Biochemist: A tyrosine sits in a surface loop of our target, reactive intermediate/imine deaminase, with a nanobody modelled against it.

The target is: MSRQVIHTENAPAAIGTYSQAILVDNTLYLSGQIGLDPYSMELVEGIEAQIRRVFDNLKAVCEAAGGSLADIAKLNIFLTDLSNFQLVNQIMGEYFAQPYPARAALGVASLPKGALVEMDGIVIINQ

The starting nanobody is: QVQLVESGGGLVQAGGSLRLSCAASGFTFSLDAVYWYRQAPGKEREWVAAISSSGDRTEYADSVKGRFTISRDNAKNTVYLQMNSLKPEDTAVYYCYVYSGGQYWGQGTQVTVSA

Here is the predicted structure of the unmutated complex.
Amino acid sequence: MSRQVIHTENAPAAIGTYSQAILVDNTLYLSGQIGLDPYSMELVEGIEAQIRRVFDNLKAVCEAAGGSLADIAKLNIFLTDLSNFQLVNQIMGEYFAQPYPARAALGVASLPKGALVEMDGIVIINQ
Amino acid sequence: QVQLVESGGGLVQAGGSLRLSCAASGFTFSLDAVYWYRQAPGKEREWVAAISSSGDRTEYADSVKGRFTISRDNAKNTVYLQMNSLKPEDTAVYYCYVYSGGQYWGQGTQVTVSA
């Protein structure tokens, strides 16, 4: 069993007791991403921009592991306001093609740095 | 063992300049993006500037944009922060941060800007 820390400067650097992702054999466990710019480490403004930034960050981490967003098997979506779930669905159509990942969406009381959306996931890297 | 060492801090009058260095040792390859943060007494640590691994992308906090310039010399594994037109609100301990096989902070260097 191999265990590898995945990192890329194209996603927000891990600061704290976590890694951007851990690859165990061919399974990639993604840390939750909020809409931070990878260099400024500031949240982008507005729910739509944050959703897009989260997908861009997840994409960068998947690519650093040798995969892509298409390799996501399970996507977990956390929103401070579930009324934005329809917007997540619309934007996912720009980032994913069929077959879509398995998915869960939850409303939460709050997210780090006052973020409006966070997502994590499990990726199967094709070997 | 990877280490980051900041230097170049000191006491300066408002309007003056300082150049901070962040020297990295213990690496066998170039650093990824390097970030400067600062922490004033009684305040949370705040982001100041960032530079990509190649040096071709730089970003700055609005409060320092136009006054500070980040640069890097990858041959020396060193990142610089040129601070011009310093203001009393720039007074803080300045830290560099990098992710390179792990999370690394420097020890910090004090910058004090007198009115």

How do they meet?

Structural biologist: These structures and binding effects are model predictions, and experiments might show otherwise. Numbered sequentially along each chain, that tyrosine is target Y39, surrounded by binder Y35, W47, A50, S52, R57 and E59. Target E9 hydrogen-bonds to binder A33 and S53, while the binder's CDR3 loop lies against target H7, A14 and I15.

Biochemist: What does Y35N/S52T do to the binder?

Structural biologist: It is predicted to be very harmful. Both original residues touch target Y39, and binder Y35 also hydrogen-bonds to the backbone of target P38. The mutant has no reliable placement. Losing the large ring may be the problem, but the edits aren't separated.

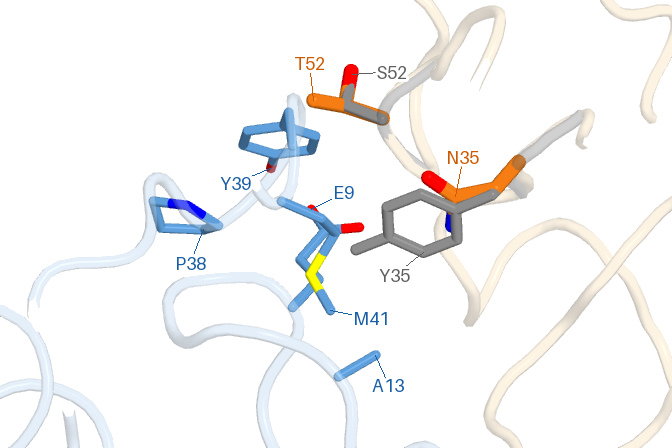
Y35N/S52T is overlaid on the earlier pose near target P38 and Y39, with old side chains gray, new ones orange and target residues blue. These views use one predicted model apiece and draw its polar contacts as dashes; a bond that most other predictions lack is treated as absent in the text.

Biochemist: And Y35W/A50Y?

Structural biologist: Predicted affinity falls, so the start remains the incumbent, our best design so far. Both positions border target Y39, and enlarging them together may crowd it, though the mutant's binding geometry is uncertain.

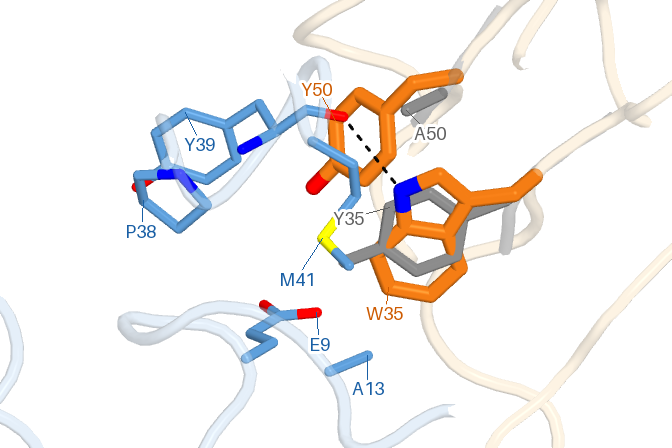
Y35W/A50Y is shown with target P38, Y39 and M41.

Biochemist: What about S30G/D32G/A33L, in CDR1?

Structural biologist: That is expected to be a stronger binder and becomes the incumbent. Binder L33 keeps the backbone hydrogen bond to target E9 and also reaches Y39. D32G gives up a hydrogen bond to target H7 but removes a negative charge near E9. Position 30 makes no lasting contact, while binder Y99 gains contacts with target A13 and Q20. Added nonpolar contact and reduced repulsion could both contribute.

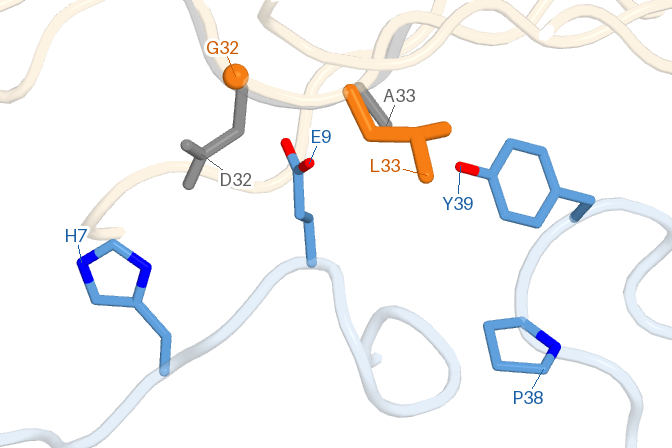
A33L and D32G appear beside target H7, E9 and Y39.

Biochemist: How does A50W/R57F fare on that background?

Structural biologist: The calculation strongly disfavors it. Binder A50 and R57 both lie against target Y39, and no dependable complex emerges with aromatics in their place. Position 50 may simply lack room for a ring.

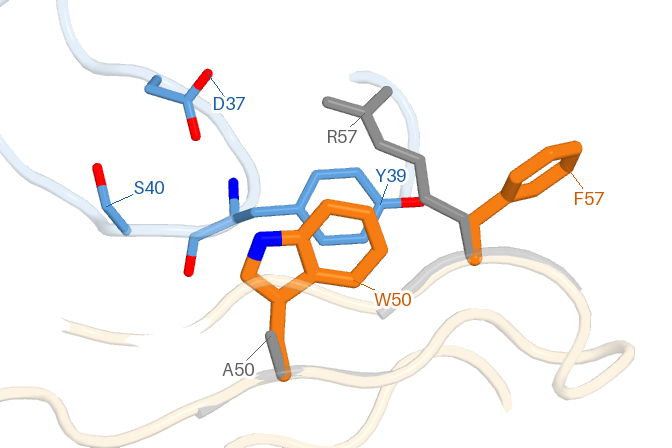
A50W/R57F is overlaid on the earlier pose beside target D37, Y39 and S40.

Biochemist: And Y99F/Q103S, in CDR3?

Structural biologist: It is predicted to be harmful. Binder F99 keeps tyrosine's neighbours but, lacking the hydroxyl, loses the hydrogen bond to the target's Q20 backbone. Binder Q103 bonds to the backbone of target G16 and Y18, whereas the shorter serine only grazes that loop. Hydrogen bonds from binder Y97 and G101 also disappear, so the cost may be shared.

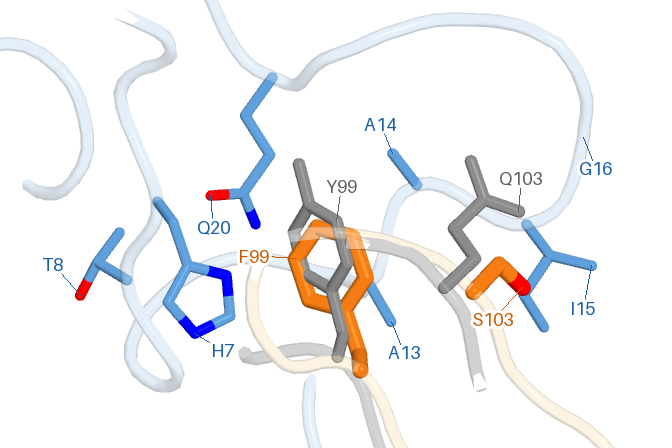
Y99F/Q103S is shown with target A14, I15, G16 and Q20.

Biochemist: What happens with Y97W/G101I?

Structural biologist: A weaker binder is expected. W97 touches target A13 and I15 but loses tyrosine's hydrogen bond to the A14 backbone. Binder I101 meets target V5, and the backbone bond to target H7 passes from position 101 to S100. Binder Q103 also loses its bond to target Y18. The new nonpolar contacts apparently don't compensate.

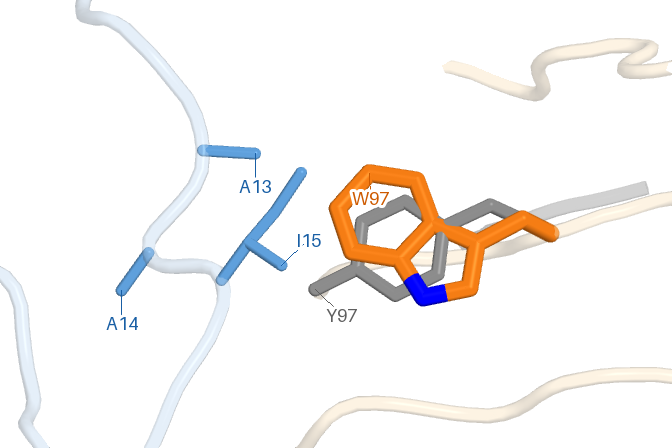
Y97W is drawn beside target A13, A14 and I15.

Biochemist: How about L33S/S100R?

Structural biologist: Predicted affinity falls sharply. Binder L33 rests against target E9 and Y39, while S100 only brushes H7. Serine would plausibly forfeit leucine's packing, but the mutant can't be placed reliably, and arginine may contribute.

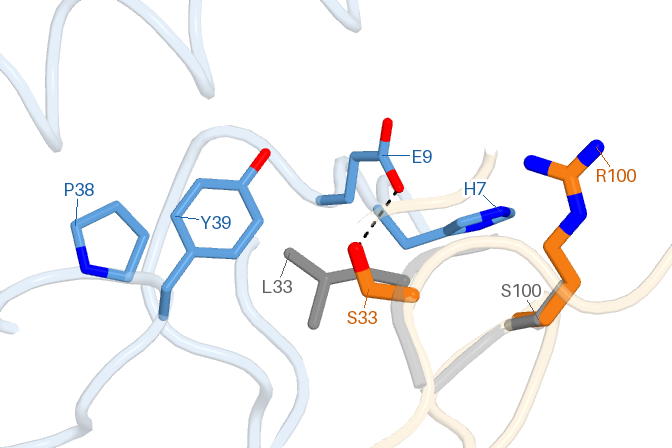
L33S/S100R appears with target H7, E9 and Y39.

Biochemist: And R57V/E59V?

Structural biologist: This pair is predicted to be very harmful. Although charged, binder R57 and E59 both provide packing for target Y39. Short, branched valines may not reach the ring, though there is no trustworthy structure to check.

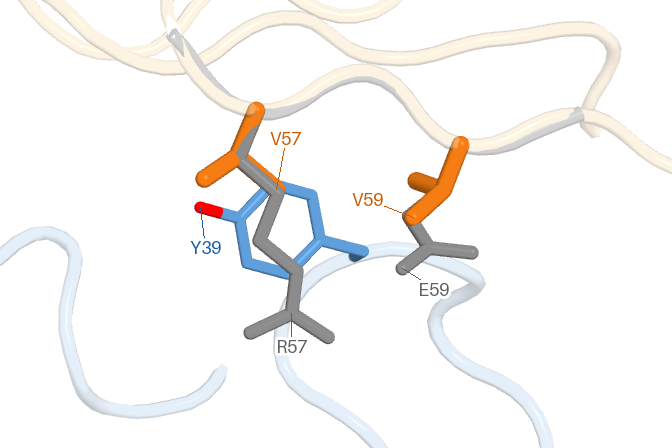
R57V/E59V is overlaid on the earlier pose around target Y39.

Biochemist: What does F29Y/S53G do?

Structural biologist: It is predicted to be harmless, with no real gain, so the incumbent stays. Binder position 29 leaves target H7, position 53 loses its hydrogen bonds to target E9, and Y99 loses contacts too. Binder W47 gains target E42, but the contacts don't readily explain the unchanged result.

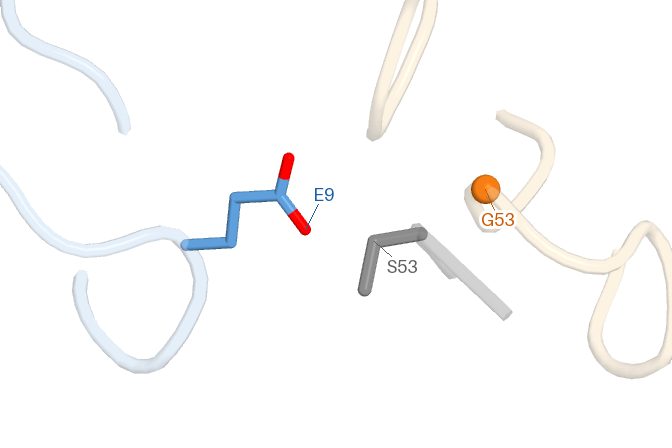
S53G is shown next to target E9.

Biochemist: What about L33P/S53E?

Structural biologist: It is heavily disfavored by the calculation. Both original residues hydrogen-bond to target E9. Proline has no backbone NH to donate, and glutamate would bring a like charge close. Either could explain why the mutant finds no convincing fit.

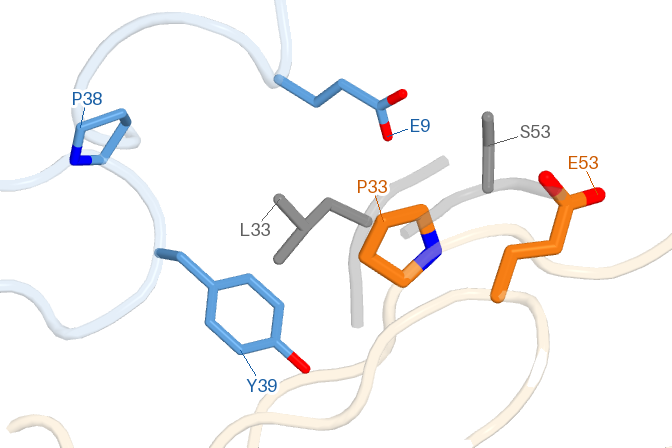
L33P/S53E is drawn with target E9, P38 and Y39.

Biochemist: And Y35F/S53P/Y99N?

Structural biologist: That is expected to be a much weaker binder. The edits remove groups that hydrogen-bond to target P38 and E9, along with the ring lying against target H7, A13 and A14. With the new arrangement unresolved, no single edit can be blamed.

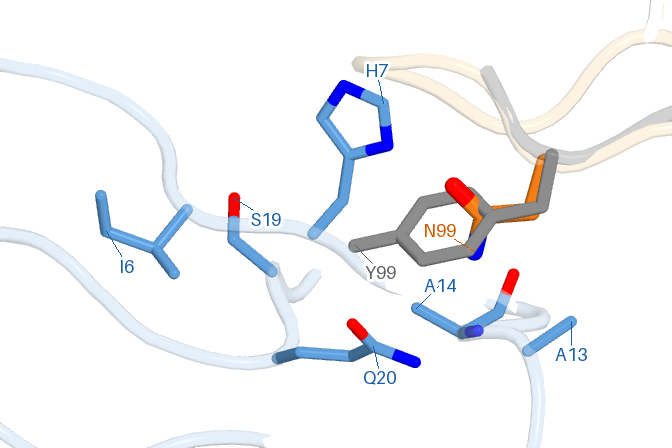
Y99N is overlaid on the earlier pose near target H7, A13, A14 and Q20.

Biochemist: How does L33R/Q103N compare?

Structural biologist: Predicted affinity falls far below the incumbent's. Arginine puts a long, charged chain where leucine meets target E9 and Y39, and asparagine shortens the reach toward target G16. The new contacts are uncertain, but an opposite charge near E9 is evidently no guarantee.

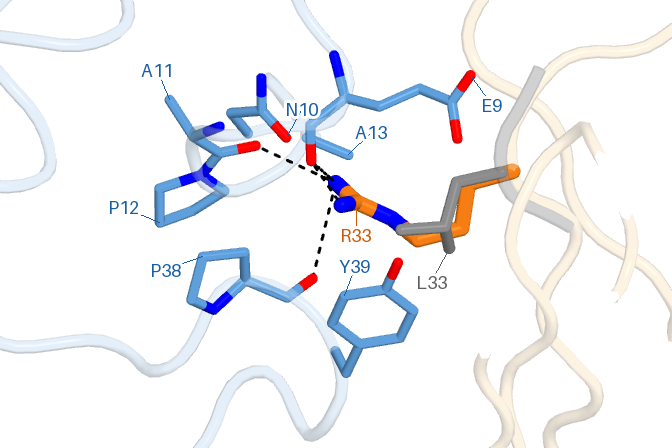
L33R appears among target E9, A13, P38 and Y39.

Biochemist: What about Y35W/Y99F?

Structural biologist: Predicted affinity rises sharply, making this the incumbent. Binder W35 hydrogen-bonds to the backbone of target Y39 instead of P38 and still touches M41. Binder F99 leaves target H7 and Q20 and lies along A13, A14 and I15, a nonpolar stretch that should suit it. Binder Y97 and G101 lose their hydrogen bonds nonetheless. Each edit also occurs in a disfavored pair, so its partner seems to matter, and neither earns the credit alone.

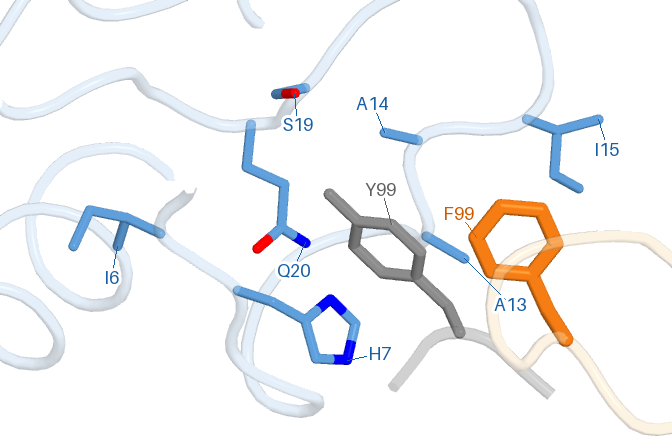
Y99F is shown with target H7, A13, A14, I15 and Q20.

Biochemist: From there, what does L33K/S52D do?

Structural biologist: It is predicted to be very harmful. Binder L33 sits against target E9 and Y39, which S52 only skims. The mutant has no settled position. Lysine may pack poorly there, and aspartate may repel E9.

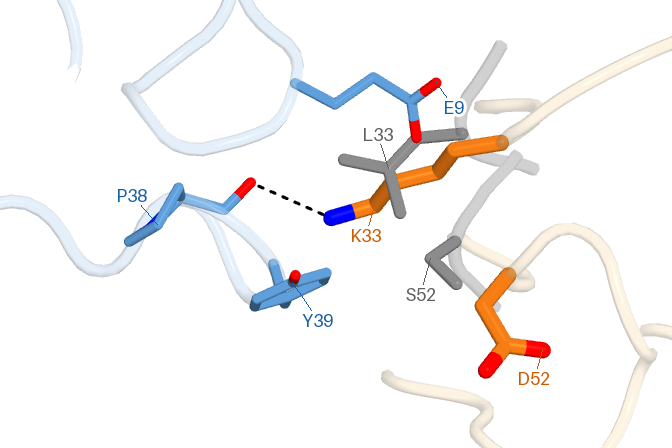
L33K/S52D is drawn beside target E9, P38 and Y39.

Biochemist: And F29S/G30S?

Structural biologist: That is predicted to be helpful and is carried forward, restoring the original serine at 30. Neither binder position has a persistent target contact before or after, so contacts don't explain the gain. An effect on CDR1's shape is possible.

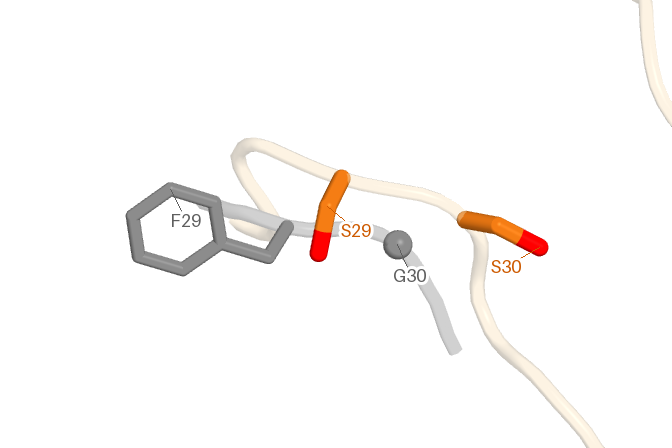
F29S/G30S is shown with no target residue close enough to draw.

Biochemist: How about L33Q/F99Y?

Structural biologist: The calculation strongly disfavors it. Both edits add polarity, where binder L33 meets target E9 and Y39 and where F99 meets target A13 through I15. That may spoil the packing, though no credible complex is available to confirm it.

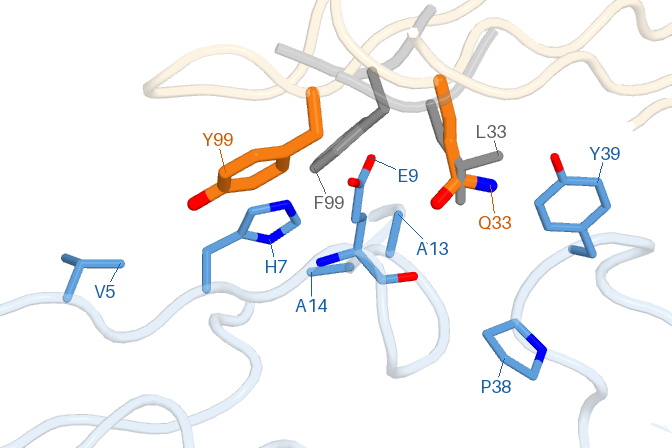
L33Q/F99Y appears with target E9, A13, A14 and Y39.

Biochemist: Which design comes out best overall?

Structural biologist: The incumbent, which differs from the start by F29S/D32G/A33L/Y35W/Y99F. It is expected to be a much stronger binder, and its interface is modelled with confidence.

Its sequence is: QVQLVESGGGLVQAGGSLRLSCAASGFTSSLGLVWWYRQAPGKEREWVAAISSSGDRTEYADSVKGRFTISRDNAKNTVYLQMNSLKPEDTAVYYCYVFSGGQYWGQGTQVTVSA

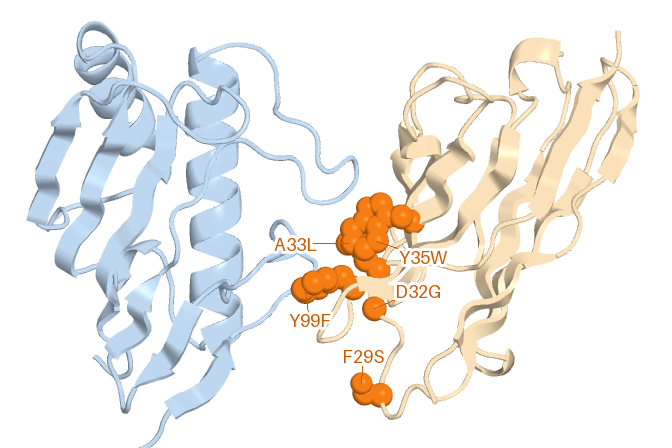
The whole final complex shows the target in pale blue, the binder in pale orange and side chains that differ from the start as orange spheres.

Biochemist: So what does this target want from a binder?

Structural biologist: The predictions favor enclosing target Y39 with a nonpolar L33, an aromatic W47, a small A50 and long side chains at 57 and 59, while W35 hydrogen-bonds to its backbone. For target E9, they favor hydrogen bonds from the backbone of binder 33 and from S53, although one mutant loses the serine's bonds without apparent cost. Target A13 through I15 suits binder F99, introduced together with W35, with Q103 alongside.

They disfavor mutants with acidic residues near target E9, rings at binder 50, shorter side chains at 57, 59 or 103, and polar residues, charges or proline at 33. Since every mutant combines edits, these preferences for individual positions remain inferences.